Side-chain substitutions in a minibinder against a putative pre-16S rRNA nuclease

The starting design is a helical minibinder of 80 residues that lays its first and third helices against a putative pre-16S rRNA nuclease from the Patescibacteria group. All structures and binding effects described here, however plausible, are computed rather than measured.

Target sequence: MKILGIDYGRKKIGLALADTSLGVVEPLLTLPFLGFLKEISGIVSRYEFKKIVIGNPGGLIEKEIFEFGKKIKKETGLEVDFHDETLTTVDAQKVLLQSGKKRKQRQKKEDAIAAALMLESYLEGGVNNV

Starting design: DEEREAILRRILNIMRQWYEFVKKYILKKMGPKVGKKFKKEFEKLEKELKKAKNIEEARKVYRKFIRRVRRIYRRMLKSQ

Backbone model:
Amino acid sequence: MKILGIDYGRKKIGLALADTSLGVVEPLLTLPFLGFLKEISGIVSRYEFKKIVIGNPGGLIEKEIFEFGKKIKKETGLEVDFHDETLTTVDAQKVLLQSGKKRKQRQKKEDAIAAALMLESYLEGGVNNV
Amino acid sequence: DEEREAILRRILNIMRQWYEFVKKYILKKMGPKVGKKFKKEFEKLEKELKKAKNIEEARKVYRKFIRRVRRIYRRMLKSQ
């Protein structure tokens, strides 16, 4: 079964492919957010994805991610699941201590790696749910 | 059989693609020592995967590699 992993961003979307028969995940693409909803059905068809997983880091972006998931389900007709990516309490405190500085900026092409690592984590913890 | 060999080759190719992504997009942000160490680790695991006799052995090697990738990625995030 092929699962599409999505790392949501307001400007960029990271994509990854999981093949559960092989037990592997690969980074696929980084695409602009603008126009992504027009692209998604073709991507689903091309790779024959059967399920979509969207990373959810929690916090302020969480509602936005849930709304994005609704649009993806409407466009594709596929099951959309969310993977909880919240940092541990210790990691969250480290991020807060650094919040007085500029936030880290991810490079555009790193988004596909982020999507792939999210999807690997989902499969490690959620394999029993499939 | 041929199907098994094709699966093993695909797992190997996916691991190689991972290595190229990490090298190009993550290791550039880290010192050359990290890159050299990661390259040696990848070469060791690539050799182990090429020797895998079945899919489960190859998946174990692949998972070792992904754990190392996740560690480097987390280190990159902490280093800003």
């Amino acid at each position: 079964m092929k699962i599409l992993g999505i790392d949501y961003g307001r400007k960029k979307i990271g994509l990854a492919l999981a093949d559960t028969s092989l037990g592997v995940v690969e980074p696929l693409l980084t695409l602009p957010f603008l126009g992504f909803l027009k692209e998604i059905s073709g991507i689903v068809s091309r790779y024959e994805f059967k399920k979509i997983v969207i990373g959810n880091p929690g916090g302020l972006i969480e509602k936005e991610i849930f709304e994005f998931g609704k649009k993806i389900k409407k466009e594709t007709g596929l099951e959309v699941d969310f993977h909880d990516e919240t940092l541990t309490t210790v990691d969250a405190q480290k991020v807060l201590l650094q919040s007085g500085k500029k936030r880290k900026q991810r490079q555009k092409k790193e988004d596909a790696i982020a999507a792939a690592l999210m999807l690997e984590s989902y499969l490690e913890g959620g394999v029993n749910n499939v | 059989d041929e199907e098994r060999e094709a699966i093993l080759r695909r797992i190997l190719n996916i691991m190689r693609q991972w290595y190229e992504f990490v090298k190009k997009y993550i290791l550039k942000k880290m010192g050359p020592k990290v890159g050299k160490k990661f390259k040696k680790e990848f070469e060791k695991l690539e050799k182990e995967l090429k020797k895998a006799k079945n899919i489960e052995e190859a998946r174990k090697v692949y998972r070792k590699f992904i754990r190392r990738v996740r560690r480097i990625y987390r280190r990159m995030l902490k280093s800003q």

Along binder helix 1, I7, R10, I11 and I14 follow target L22, V24 and E26. Binder W18 hydrogen-bonds to the backbone of target V25, while binder F21, Y25 and I26 gather around target I113. From helix 3, Y62, I66, R70 and Y73 face the target helix bearing L117, E120 and E124. Each trial alters the best design so far, called the template.

The first trial, I11->R/R70->K, pushes predicted binding downward. The arginine keeps the isoleucine's contact with target V24 and adds a hydrogen bond to the backbone of target L22. The lysine preserves the salt bridge to target E124 and also rests on L117. These contacts do not explain the loss, though placing a charge against nonpolar V24 may be costly.

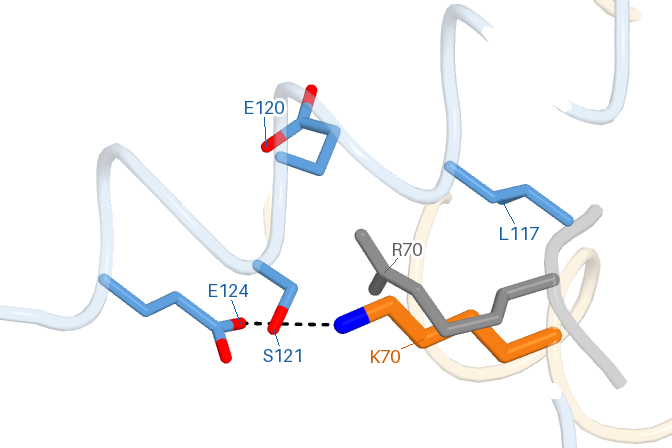
R70->K near target L117, E120 and E124, with the old side chain gray, the new one orange and target residues blue. Throughout, dashed lines are the polar contacts of just the one model drawn; the description keeps to bonds found in a majority of the models.

In silico, the affinity of the Q80->E variant is on par with the template. The binder's terminal glutamine has no persistent partner, and glutamate only grazes target K104. Opposite charges meeting so loosely at a chain end probably contribute little, and Q80 stays.

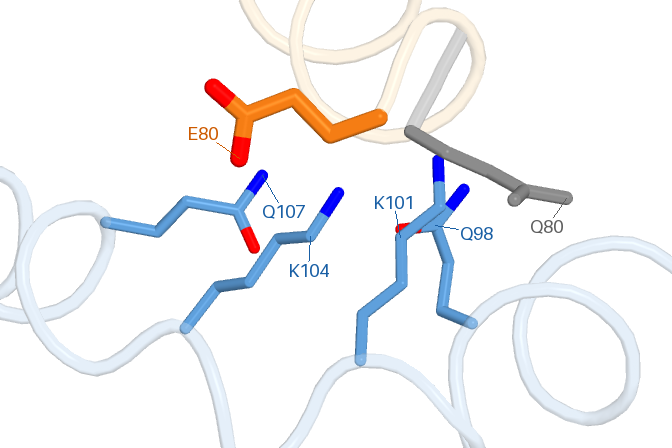
Q80->E with target Q98, K101, K104 and Q107.

Against the template, I11->L likely loses on binding. Leucine lies against target V24 as isoleucine does, but binder Y62 no longer packs against target E120. Since the two isomers are similarly hydrophobic, the result suggests that shape matters here, and I11 is retained.

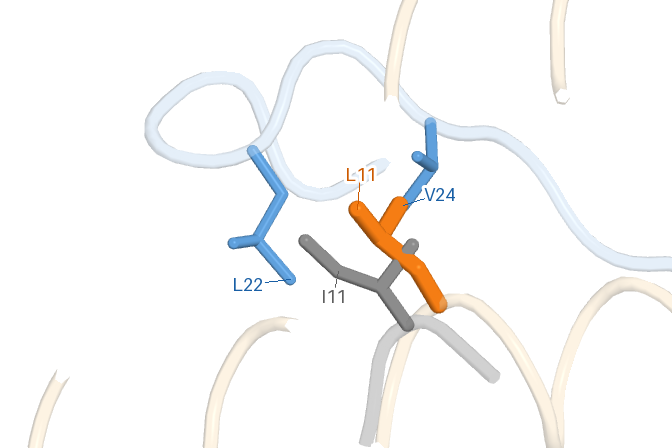
I11->L beside target L22 and V24.

The next trial, K29->R/K78->A, moves predicted binding upward. Binder K29 forms a salt bridge with target E110, whereas the arginine sits near the like charges of target K108 and K109. Position 78 has no lasting contact before or after. The contacts therefore offer no explanation, and neither substitution can be credited alone. Both enter the template.

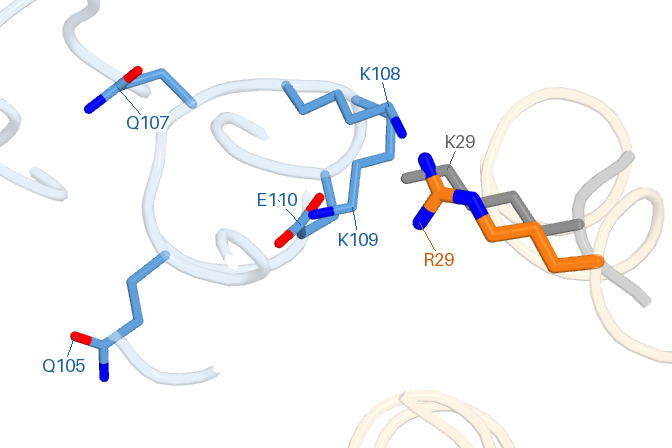
K29->R with target K108, K109 and E110.

For A78->I, computed affinity is level with the new template. Isoleucine reaches target V95, where alanine makes no stable contact. A small hydrophobic contact outside the main interface apparently adds little, so the alanine remains.

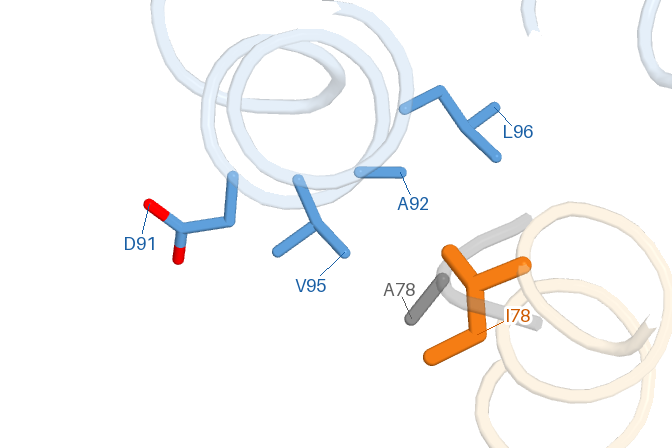
A78->I with target D91, A92, V95 and L96.

Compared with the template, Y62->K/L77->D is expected to bind less well. The tyrosine packs against target V24 and E120 and hydrogen-bonds to both E120 and the V25 backbone. Lysine still touches V24 and forms a salt bridge with E120, but gives up the backbone bond. Aspartate, meanwhile, loses the leucine's contact with target K104. Either loss could account for the decline, and the pair is set aside.

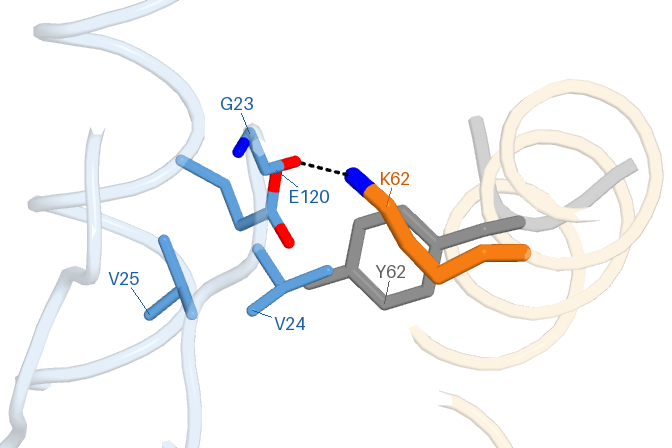
Y62->K among target V24, V25 and E120.

The substitution I14->V raises predicted binding. Both side chains lie against target V24 and E26, so the partners are unchanged. Valine keeps the branched, nonpolar character of isoleucine with one carbon fewer, and may fit more easily against the target strand, although the contacts alone cannot show this. V14 is carried forward.

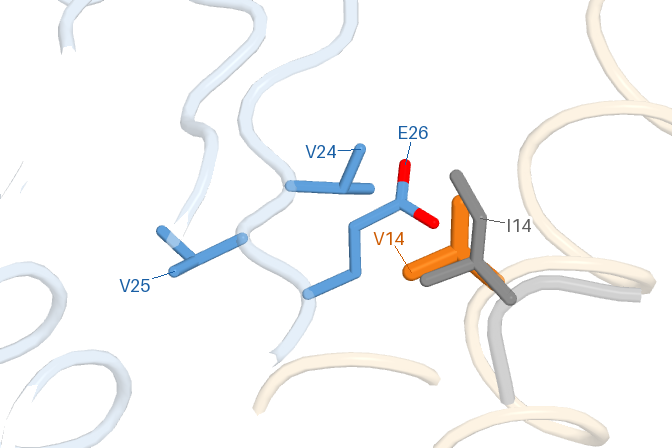
I14->V against target V24, V25 and E26.

With W18->Q, modelled affinity falls far below that of the template. The tryptophan hydrogen-bonds to the backbone of target V25 and contacts P27, I113, A116 and L117, spanning the target's strand and helix. The glutamine variant cannot be placed reliably on the target, so its contacts are unknown. Glutamine can also donate a hydrogen bond, but presumably cannot replace the broad surface of the indole ring. W18 stays.

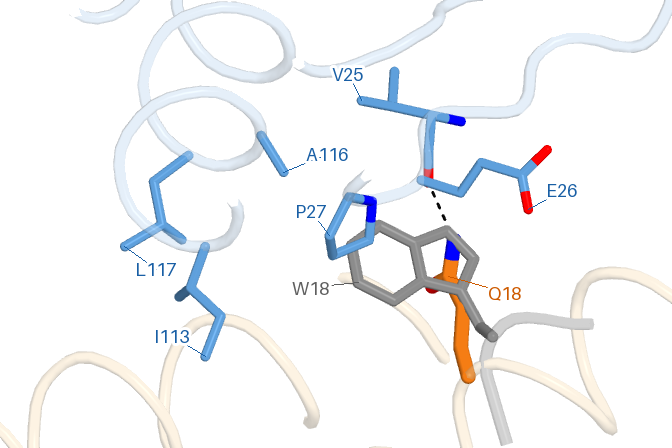
W18->Q with target V25, P27, I113, A116 and L117.

Against the template, Q17->A likely ties on binding. Glutamine and alanine each make only glancing contact with target E26, which suggests that the glutamine's amide does little at the interface. The template is unchanged.

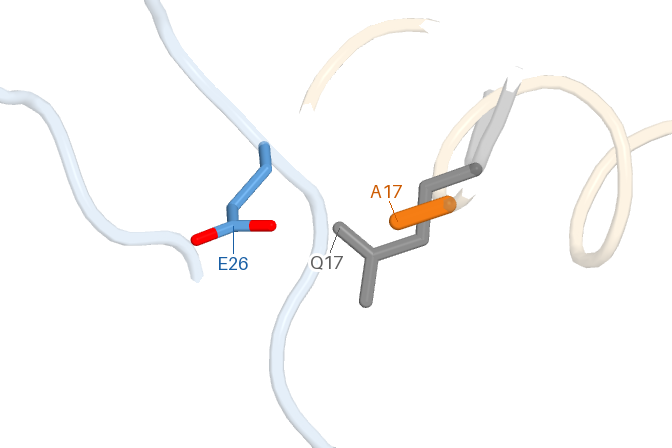
Q17->A beside target E26.

At the same position, Q17->N shifts predicted binding upward. Where glutamine merely brushes target E26, asparagine hydrogen-bonds to it and to the backbone of target P27. Binder F21 also gains contact with target A112, and binder Q80 with target Q107. Because alanine brings no gain, the benefit probably comes from where the shorter side chain holds its amide, rather than from reduced bulk. N17 joins the template.

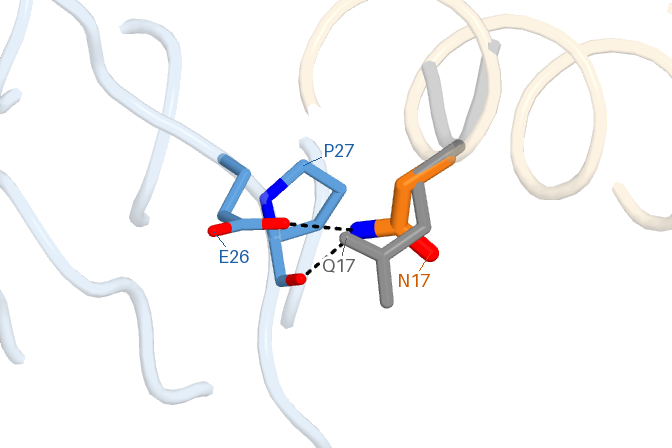
Q17->N beside target E26 and P27.

In silico, Y25->L/K28->E matches the template in affinity. Position 25 exchanges contact with target E110 for contact with I113, while position 28 engages the target with neither charge. Binder I26 loses target I113, and binder Q80 loses target Q107. The packing seems to be redistributed without net benefit, and neither substitution is kept.

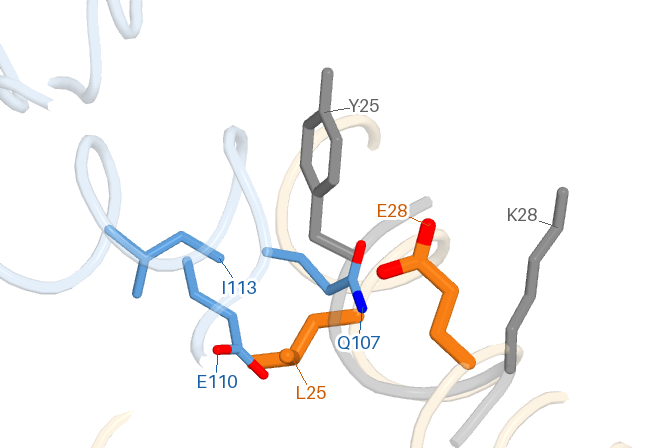
Y25->L/K28->E with target Q107, E110 and I113.

Set against the template, K24->D likely loses on binding. Neither residue holds a contact with the target, yet the interface rearranges. Binder F21, V22 and Y25 gain target K109, I113 and Q107, respectively, while binder I26 and Q80 lose their partners. The effect appears indirect, perhaps reflecting the low helix propensity of aspartate. K24 is retained.

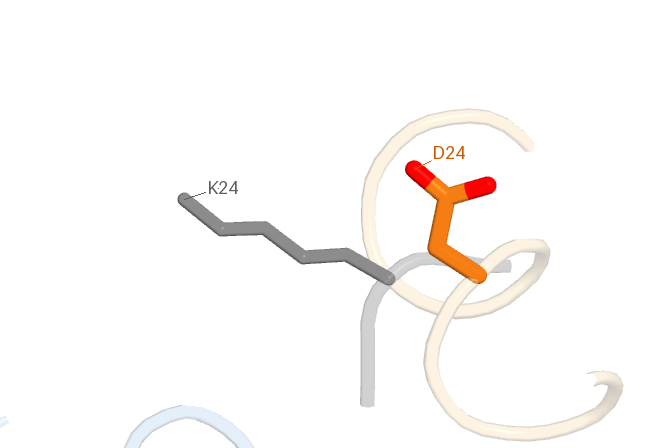
K24->D with the old binder laid onto the new pose and no target residue near enough to draw.

The pair V22->L/Y25->L leaves predicted binding essentially where it is. The binder's new L22 settles against target I113, which valine only skims, and its L25 keeps target E110 while adding Q107. Binder F21 and K28 also gain contacts, and binder R29 pairs with target E110, but binder I26 and Q80 lose target I113 and Q107. Gains and losses may cancel, and the template stands.

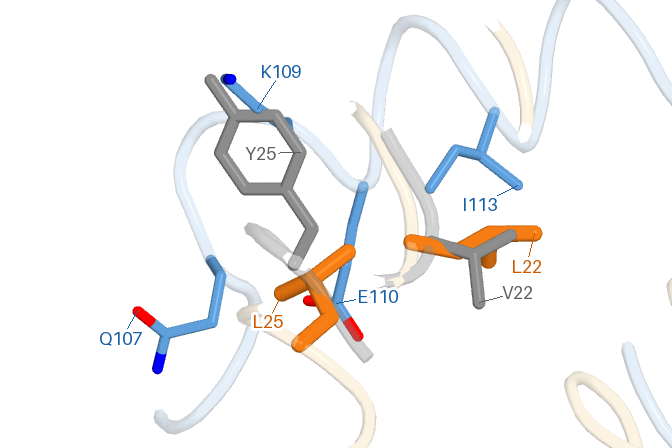
V22->L/Y25->L near target Q107, E110 and I113, with the old binder laid onto the new pose.

Tried alone, Y25->L gives a computed affinity comparable to the template's. Leucine turns to target I113 in place of the tyrosine's E110, and binder V22 meets I113 as binder I26 leaves it. Several neighbouring side chains thus seem able to cover this nonpolar residue about equally well. Y25 remains.

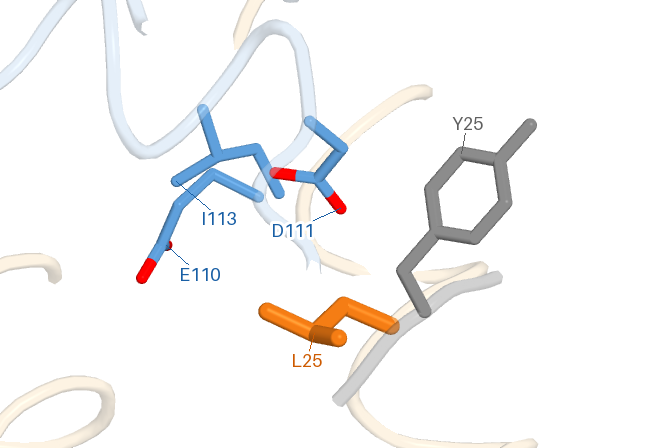
Y25->L with target E110, D111 and I113.

Relative to the template, F21->E/A78->S is expected to bind more weakly. The phenylalanine covers target P27, L28, A112 and I113, of which glutamate keeps only P27 and I113, and binder I26 loses its contact with I113. Position 78 stays disengaged. A carboxylate on a hydrophobic patch is the more plausible cause, although this trial does not isolate it. Neither change is adopted.

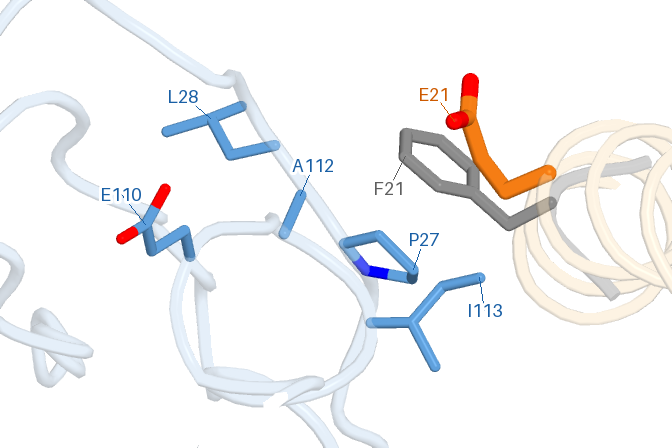
F21->E among target P27, L28, A112 and I113.

The combination V14->I/R70->F drives predicted binding sharply downward. Isoleucine retains target V24 and E26 but reverses an earlier favorable substitution. Phenylalanine lies against target L117 and E120 at the expense of the salt bridge to E124, and binder Q80 loses target Q107. The size of the drop suggests that both substitutions may contribute, and both are discarded.

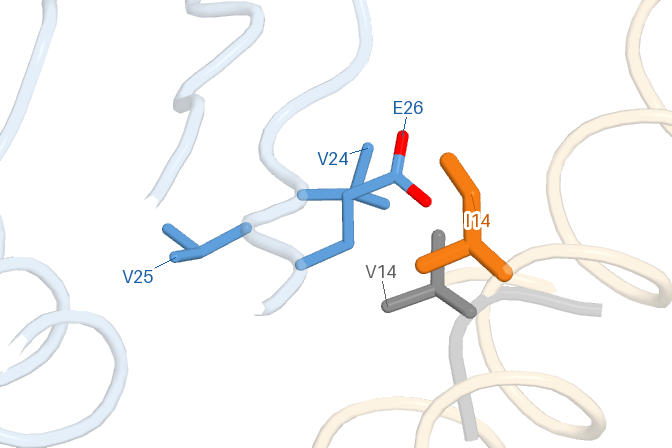
V14->I against target V24, V25 and E26.

In the I66->K trial, modelled affinity declines relative to the template. Lysine keeps the isoleucine's contact with target E120 and adds a salt bridge to E124. Binder R70 gains a bridge to target E120, while binder Q80 loses target Q107. The new ion pairs may not repay the cost of drawing a charge out of water into a site that a nonpolar residue had filled. I66 stays.

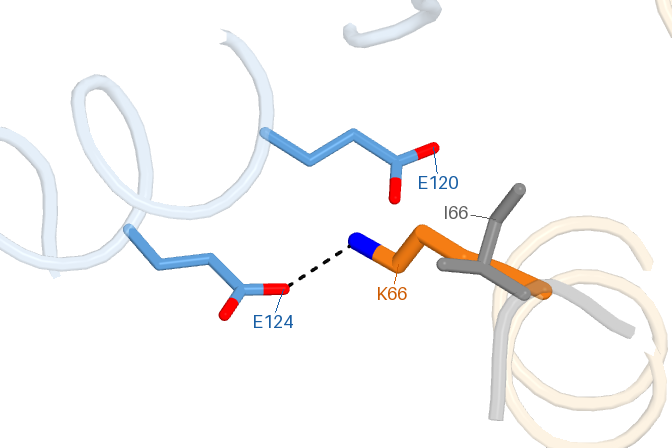
I66->K beside target E120 and E124.

Against the template, I26->L/R70->K likely draws level on binding. Leucine holds target I113 and adds E110. Lysine rests on target L117 without the arginine's bridge to E124, and binder Q80 again loses target Q107. These conservative substitutions may each be tolerated or may offset one another, and neither is taken up.

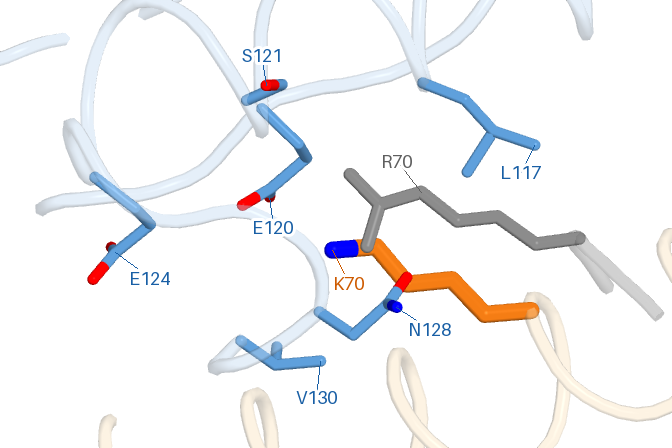
R70->K with target L117, E120, S121 and E124.

The best design overall carries I14->V/Q17->N/K29->R/K78->A. It is predicted to bind far better than the starting design, and its interface is modelled with confidence.

Final design: DEEREAILRRILNVMRNWYEFVKKYILKRMGPKVGKKFKKEFEKLEKELKKAKNIEEARKVYRKFIRRVRRIYRRMLASQ

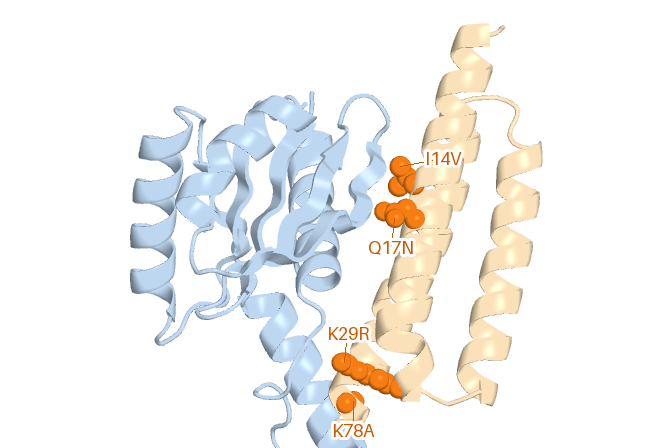
The final complex, with the target pale blue, the binder pale orange and the side chains that differ from the start as orange spheres.

The predictions favor a binder that covers the nonpolar surface between the target's V24 to L28 strand and its A112 to L117 helical segment, while hydrogen-bonding to the strand's backbone. Aromatic residues appear to carry this interface, most clearly binder W18, with F21 and Y62 supported by trials of paired substitutions. Along the strand, the preferred binder residues are isoleucine at 11, the smaller valine at 14 and a short amide at 17 that reaches target E26 and P27. Facing target E120 and E124, the predictions favor nonpolar I66 and probably a positive charge at binder position 70. Binder R29 and A78 are favored as a pair, for reasons the contacts leave open.

Reshuffling hydrophobic side chains at binder positions 22, 25 and 26, or adding peripheral contacts at 78 and 80, makes little computed difference. The changes the predictions disfavor are replacing the central aromatic or aliphatic residues with polar or charged ones, even when a new salt bridge or hydrogen bond results, and placing aspartate at position 24 of the binder's first helix.